Interviewer: We start with a nanobody against a bacterial glycosyl transferase, each numbered sequentially along its chain.

Target: MPLTFTPCVLIPCYNHGAMMARVLARLQPFNLPCIVVDDGSDETTRQRLAQLAAQEPNLTLIRLPENAGKGAAVIRGLQAASDAGFTHAVQVDADGQHAIEDIPKLLKLAQENPAALISGQPIYDDSIPRSRLYGRWITHVWVWIETLSFQLKDSMCGFRVYPVAPVLQLAQRVTLGKRMDFDTEVMVRLYWQGNTSYFVPTRVTYPLDGLSHFDALKDNCRISLMHTRLFFGMLPRIPSLLFRPLVAALGAPAGS

Nanobody: EVQLQASGGGLVQPGGSLRLSCAASGITFKKYFMSWYRQAPGKQREVVATITSSGYANYQDSVEGRFTISRDMAKNTVYLQMNSLKPEDTAVYFCNALFLSDSTERYWGQGTQVTVSS

Structure prediction before any mutation:
């Protein structure tokens, strides 16, 4: 017997302790349980998060012993969500970039489509560097190649609702990227196994504190290796990917 | 020495009501997620309802609308109000306390029998 739609908030955090209090304050009107995963932050952040967890009855704090990457933190948080009986997790990044006022829109789609991944589709203001905009476009193109579809409009937004069980089942079968590559890889692999994605346009602001954890050499290498794995993983799936729109149009999803 | 003592079970006719109680000691009650599970004869134990430290509740589909989970922070007690009982609800009911941290802590109470029959 499955539990009813039961969402929580999941916040992976690395060295964003100063912003976390502000993010949690913006989340308070939604009255949702919160799981914060501290991905091996520095001592100042560790102490700030511990103080916040002591103050907030809705907040669960989980610490990783060392920085293992955003994907590892998300997976650990999804396991905690599953243990507590949550069916869905709204990921909100600790950097304050996302318009979390859009959470009700994301949750409505997730409730209507419980097996789907619901993702924000970023609308950036002028604060974002141009090189990051161009890099995002390159990733969009690769994802469309890897899925033989334009359906996945954005794979890099961290503001999304995960269906907890499908993602954890996927994580048991494959080793997902543990860092910045996680967001794209999990979406593509969910798509391959029939868990489609829906998108909600949402505004994104470049980080207010200027803190960035992107290492251009290592992260681009990880992203390139991820696309290599996904490209070769796509090849044996070509027949099913090409016929997916036909199967959906014939109304056979109840039989798949 | 964590102890979860469940009570309130019994025999009731279909359509009747029962209120289960689970008193907790040896834990910082307000930090724990509380749950009720049940195990029918010959079946696996299943989750019935959960409630977070802040009072956010969720329910199994088959009991939604009939059962209500609640907690009393002053008495360190979690409750399960079971209304419109059906024979299918016959089971041993267990309370459970879960603390999510670096290492997960989970504790089980002794069961209390609920029997729904005419």
């Amino acid at each position: 017997m499955p539990l009813t739609f039961t969402p929580c908030v999941l916040i992976p955090c690395y060295n964003h302790g100063a912003m976390m209090a502000r993010v949690l304050a913006r989340l308070q009107p939604f009255n949702l349980p919160c799981i914060v995963v501290d991905d091996g932050s520095d001592e100042t952040t560790r102490q700030r998060l511990a103080q916040l967890a002591a103050q907030e009855p809705n907040l669960t704090l989980i610490r990783l012993p060392e920085n293992a990457g955003k994907g590892a933190a998300v997976i650990r948080g999804l396991q905690a969500a599953s243990d507590a009986g949550f069916t869905h997790a709204v990921q909100v990044d600790a950097d304050g970039q996302h318009a979390i006022e859009d959470i009700p829109k994301l949750l409505k789609l997730a409730q209507e489509n419980p097996a789907a991944l619901i993702s924000g589709q970023p609308i950036y203001d002028d604060s974002i560097p141009r090189s990051r905009l161009y890099g995002r476009w390159i990733t969009h193109v690769w994802v469309w190649i890897e899925t033989l579809s334009f359906q996945l409009k954005d794979s890099m937004c961290g503001f999304r609702v995960y269906p907890v069980a499908p993602v954890l089942q996927l994580a048991q079968r494959v080793t997902l990227g543990k860092r910045m590559d996680f967001d794209t890889e999990v979406m593509v692999r969910l798509y391959w196994q029939g868990n489609t994605s829906y998108f909600v346009p949402t505004r994104v602001t470049y980080p207010l504190d200027g803190l960035s954890h992107f290492d251009a050499l290592k992260d681009n290498c990880r992203i390139s290796l991820m696309h290599t794995r996904l490209f070769f993983g796509m090849l044996p799936r070509i027949p099913s990917l090409l016929f997916r729109p036909l199967v959906a149009a014939l109304g056979a999803p109840a039989g798949s | 020495e964590v102890q979860l003592q469940a009570s309130g079970g019994g025999l009731v006719q279909p359509g009747g009501s029962l209120r289960l109680s689970c008193a907790a000691s040896g834990i910082t009650f307000k930090k724990y997620f509380m749950s009720w599970y049940r195990q029918a004869p010959g079946k696996q134990r299943e989750v019935v309802a959960t409630i977070t430290s802040s009072g956010y509740a969720n329910y199994q589909d088959s009991v939604e609308g009939r059962f209500t989970i609640s907690r009393d922070m002053a008495k360190n007690t979690v409750y399960l109000q079971m209304n419109s009982l059906k024979p299918e609800d016959t089971a041993v009911y267990f309370c459970n306390a879960l603390f999510l941290s670096d290492s997960t802590e989970r504790y089980w109470g002794q069961g209390t029998q609920v029997t729904v029959s005419s």

How does it sit?

Designer: Its binding loops, CDR1 to CDR3, cover target Pro33, the strand around Thr60 and the helix from Arg76 to Ala84, while its framework meets the target's N-terminus. All structures and outcomes here are computed predictions, not measurements. Residues are the binder's unless assigned to the target.

Interviewer: The first step pairs Ser54Trp with Asp102Glu. Ser54 touches target Pro57 and hydrogen-bonds to target Asn58; Asp102 bonds to target Arg63's backbone.

Designer: The pair is predicted to impair binding. No reliable pose emerges. Tryptophan may crowd the target loop, but either swap could be responsible.

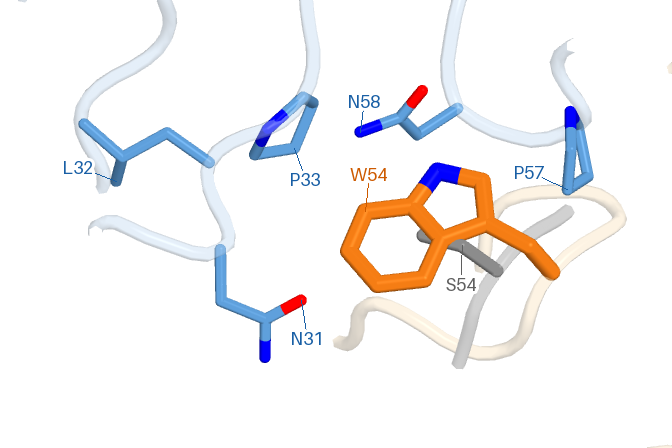
Ser54Trp near target Pro57 and Asn58, with the old side chain gray, the new orange and target residues blue. Dashes in these pictures mark polar contacts in a single prediction; the description keeps to bonds found in a majority of the models.

Interviewer: What about Tyr59Leu? Tyr59 hydrogen-bonds through its backbone to target Thr4.

Designer: It is predicted to be harmless, but isn't kept. Those bonds persist, presumably because they need no particular side chain, and Glu46 gains one to target Met1.

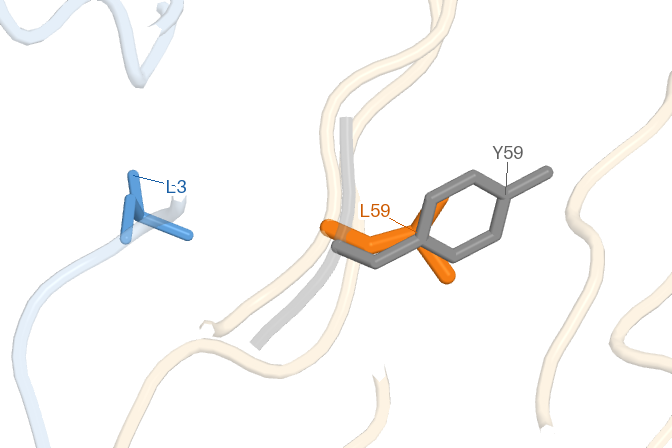
Tyr59Leu beside target Leu3.

Interviewer: And Arg106Lys, where arginine bonds to target Asp83's backbone?

Designer: The modelled interaction gets weaker. Placement becomes uncertain; perhaps the shorter lysine cannot reproduce that bond.

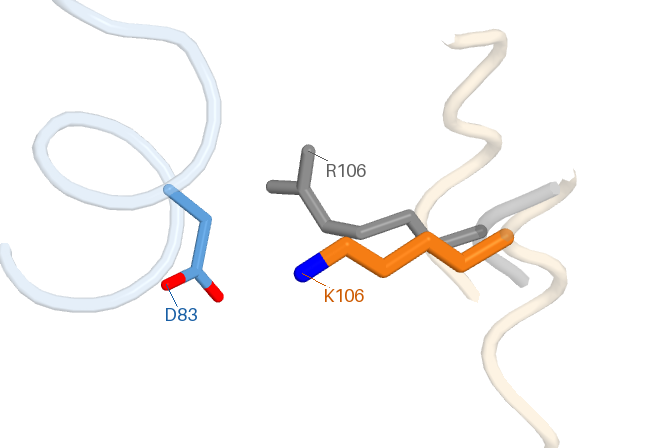
Arg106Lys overlaid on the earlier pose, near target Asp83.

Interviewer: Next are Phe33Tyr and Ser54Gly. Phe33 rests against target Ala84 and Phe86, Ser54 against target Pro57 and Asn58.

Designer: The modelled interface improves, and this becomes the working design. Tyr33 keeps the packing and adds a hydrogen bond to target Thr60, while Gly54 bonds backbone to backbone with target Pro57. The added hydroxyl, glycine's flexibility or both may help.

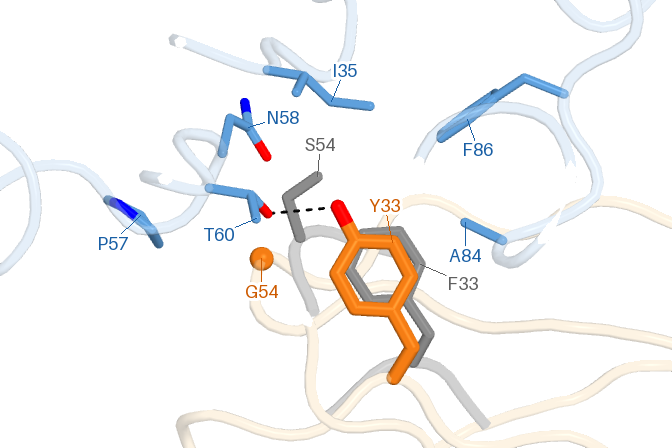
Phe33Tyr and Ser54Gly among target Pro57, Thr60, Ala84 and Phe86.

Interviewer: Tyr56 now lies against target Pro33 and Phe86. What does Tyr56Ile do?

Designer: It is predicted to bind far worse. There is no dependable pose, suggesting that this design relies on the ring's broad surface.

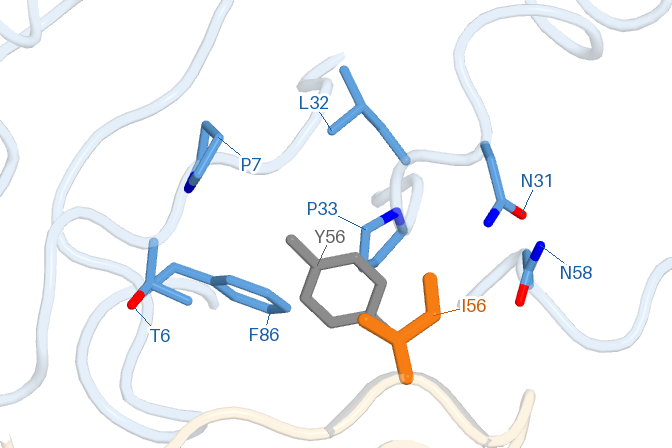
Tyr56Ile overlaid on the earlier pose, near target Pro33 and Phe86.

Interviewer: How about Tyr59Arg with Ser101Trp? The old backbones bond to target Thr4 and Arg76, respectively.

Designer: The modelled interface deteriorates sharply. The nanobody cannot be placed reliably, and the added charge and bulk are both possible causes.

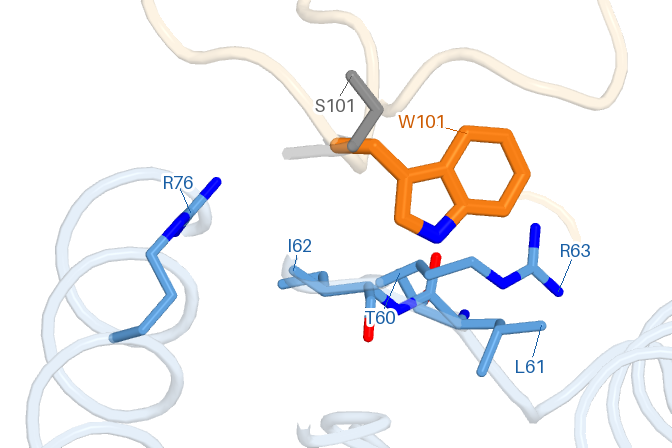
Ser101Trp overlaid on the earlier pose, near target Ile62 and Arg76.

Interviewer: Leu100 nestles against target Thr60 and Ala80. What happens with Leu100Ile?

Designer: That is predicted to be very harmful. No clear pose remains. Isoleucine is equally hydrophobic but branches nearer the backbone, so shape probably matters here.

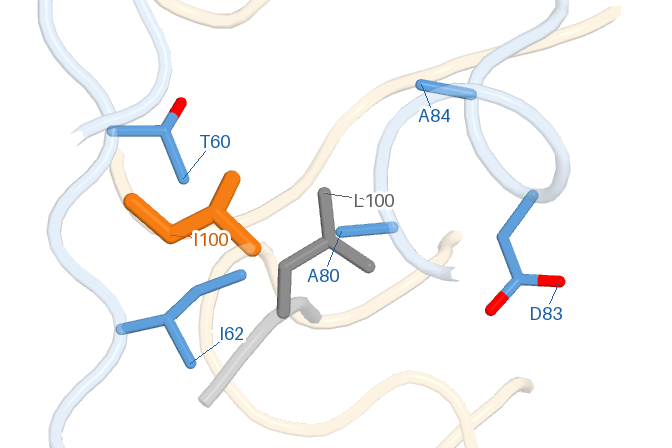
Leu100Ile overlaid on the earlier pose, near target Thr60 and Ala80.

Interviewer: Now Tyr59Leu comes with Thr104Ile. Tyr59's backbone bonds to target Thr4, and Thr104 bonds to target Asp83.

Designer: The modelled interaction gets much weaker, with no trustworthy pose. Since Tyr59Leu is tolerated in the starting design, I suspect the lost threonine hydroxyl, though this step doesn't isolate it.

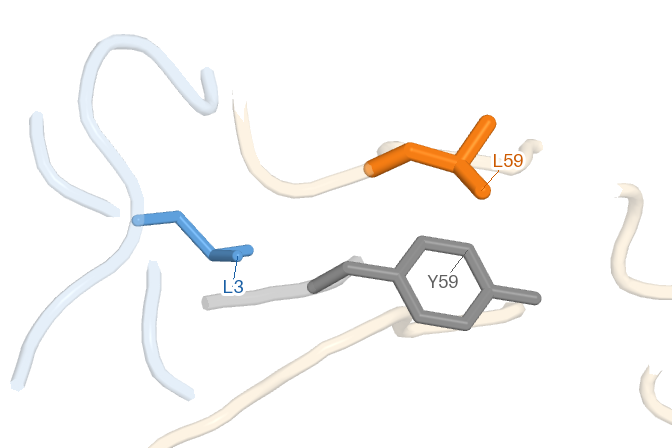
Tyr59Leu next to target Leu3.

Interviewer: And Leu100Tyr, at the contact with target Thr60 and Ala80?

Designer: It is predicted to impair binding severely. The pose is uncertain; a large ring with a polar tip may not fit leucine's space.

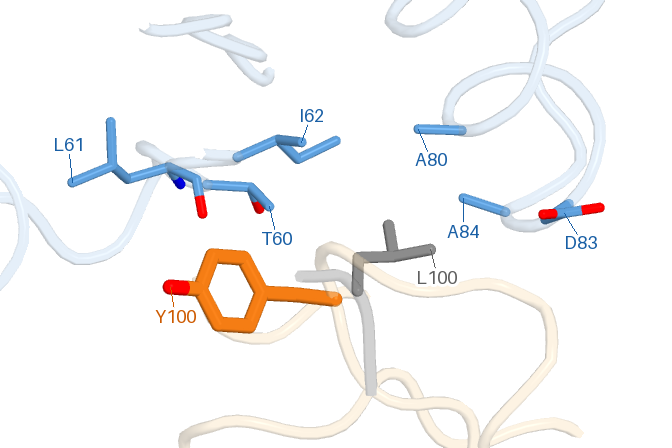
Leu100Tyr overlaid on the earlier pose, near target Thr60, Ile62 and Ala80.

Interviewer: Suppose Leu100Tyr is joined by Gly54Val, at the backbone bond to target Pro57?

Designer: That too is predicted to bind far worse than the working design. No convincing pose appears. Leu100Tyr could account for this alone, so valine's effect is unclear.

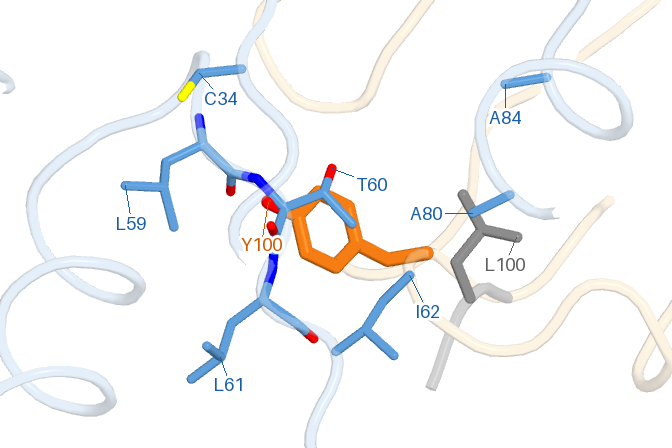
Leu100Tyr overlaid on the earlier pose, near target Thr60, Ala80 and Ala84.

Interviewer: Then Ser53Gln and Asp102Val. Ser53 only grazes target Pro57, and Asp102 now just brushes target Ile62, Arg63 and Arg76.

Designer: The modelled interaction gets much stronger, and both are carried forward. Gln53 hydrogen-bonds to target Thr60, while Thr104 and the backbones of Val102 and Ser103 bond to target Arg76. Glutamine plausibly supplies reach and valine may settle CDR3, but the credit can't be divided.

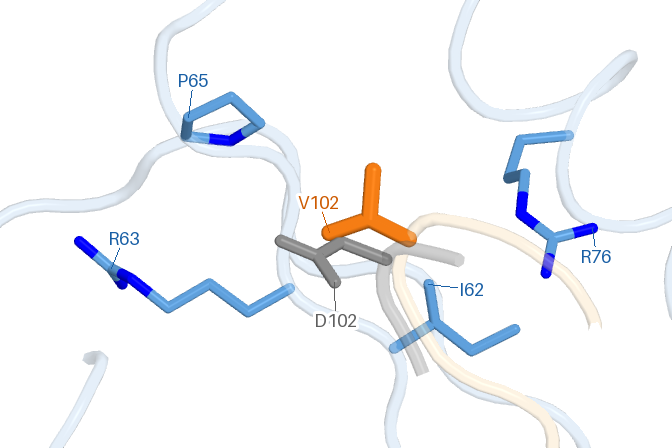
Asp102Val near target Ile62, Arg63 and Arg76.

Interviewer: In this working design, Tyr56 touches target Pro33. What does Tyr56Ile do here?

Designer: This time it is predicted to be helpful, and it stays. Ile56 fits against target Asn31, Leu32, Pro33 and Asn58, and Glu46 meets target Met1. Tyr59 loses a bond to target Thr4, and Ser103 and Thr104 lose theirs to target Arg76. The swaps at 53 and 102 may have shifted the binder enough for isoleucine to fit.

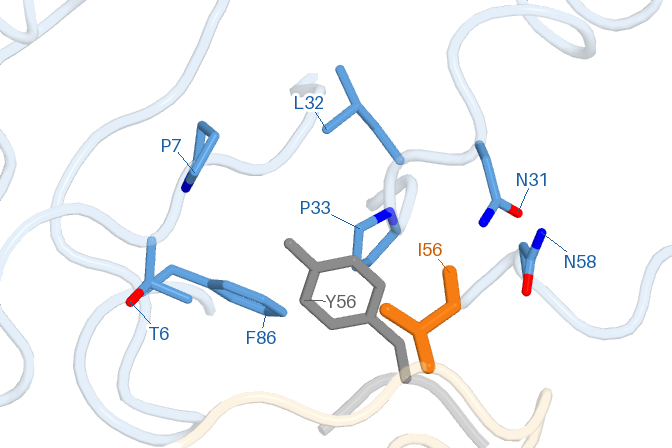
Tyr56Ile among target Asn31, Leu32, Pro33 and Asn58.

Interviewer: What of Ser101Asn, where serine's backbone bonds to target Arg76?

Designer: Predicted binding is essentially unchanged, so serine stays. The bond survives, probably because it comes from the main chain.

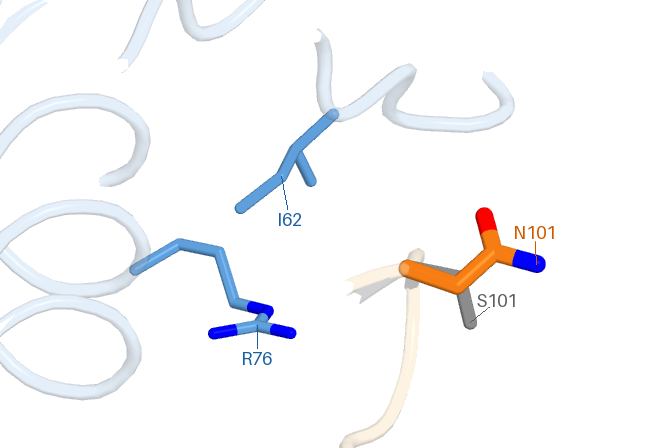
Ser101Asn near target Ile62 and Arg76.

Interviewer: And Ser101Asp with Ser103Thr? Ser101 makes that bond, while Ser103 only skims target Arg76.

Designer: Together they are predicted to be very harmful. Both contacts persist, so they don't explain the loss.

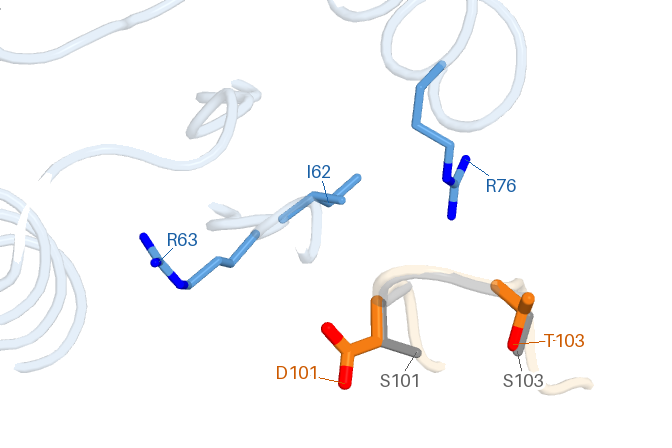
Ser101Asp and Ser103Thr near target Ile62, Arg63 and Arg76.

Interviewer: Thr104 touches and hydrogen-bonds to target Asp83. How does Thr104Val fare?

Designer: The modelled interface deteriorates. Valine makes only glancing contact with target Arg76 and Asp83, though Asp61 gains contact with target Thr4. Valine resembles threonine without the hydroxyl, so that group likely matters.

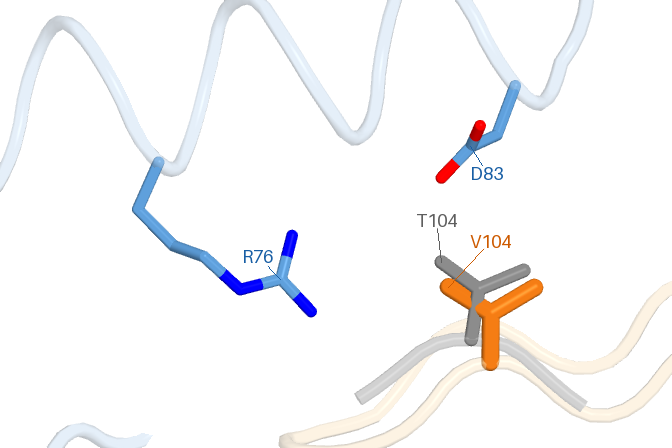
Thr104Val near target Arg76 and Asp83.

Interviewer: Consider Val102Asp with Arg106His. Val102's backbone bonds to target Arg76, and Arg106 to target Asp83's backbone.

Designer: This variant is predicted to bind worse. Asp102 keeps its bond and adds one to target Arg63, but His106 hardly reaches target Asp83, and framework contacts shift. Losing arginine's reach would fit the lysine result, although aspartate may contribute.

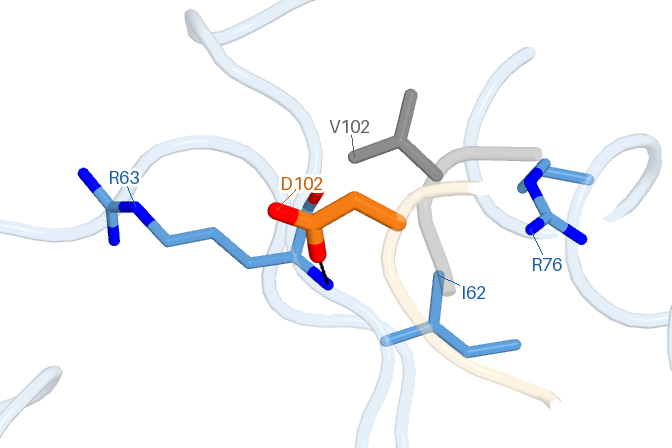
Val102Asp near target Ile62, Arg63 and Arg76.

Interviewer: What about Ser101Gly, at the backbone bond to target Arg76?

Designer: It is predicted to be neutral and isn't adopted. That bond holds, although Gln53 loses one to target Leu59's backbone. Serine's side chain seems dispensable.

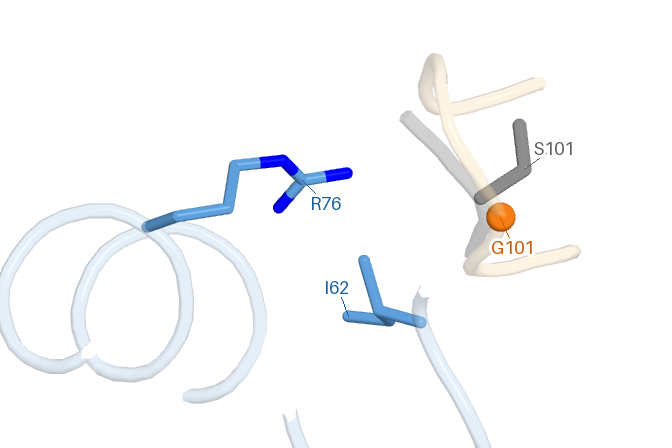
Ser101Gly near target Ile62 and Arg76.

Interviewer: Which design comes out best overall?

Designer: The one carrying Phe33Tyr, Ser53Gln, Ser54Gly, Tyr56Ile and Asp102Val. It is predicted to bind far better than the start, with a confidently modelled interface.

Its sequence: EVQLQASGGGLVQPGGSLRLSCAASGITFKKYYMSWYRQAPGKQREVVATITQGGIANYQDSVEGRFTISRDMAKNTVYLQMNSLKPEDTAVYFCNALFLSVSTERYWGQGTQVTVSS

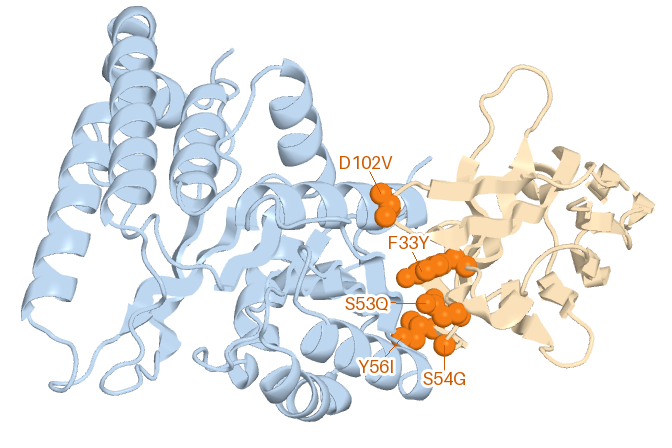
The final complex, with the target pale blue, the binder pale orange and side chains that differ from the start as orange spheres.

Interviewer: So what does this target want from a binder?

Designer: The predictions favor hydrogen bonds to target Thr60 from Tyr33 and the long, polar Gln53, with Tyr33's ring against target Ala84 and Phe86. They favor tiny Gly54 beside target Pro57 and Val102 near target Arg76, though all these swaps arrive in pairs. Branched, hydrophobic Ile56 suits the patch around target Pro33, but only once Gln53 and Val102 are present.

Along the target helix, they favor leucine at 100, CDR3 backbone bonds to target Arg76, and Thr104's hydroxyl and Arg106's reach at target Asp83. Position 101 accepts serine, asparagine or glycine. They disfavor isoleucine or tyrosine at 100, removing the hydroxyl at 104 and shortening 106. Tryptophan at 54 or 101 and aspartate at 101 are also suspect, though each appears only alongside another swap.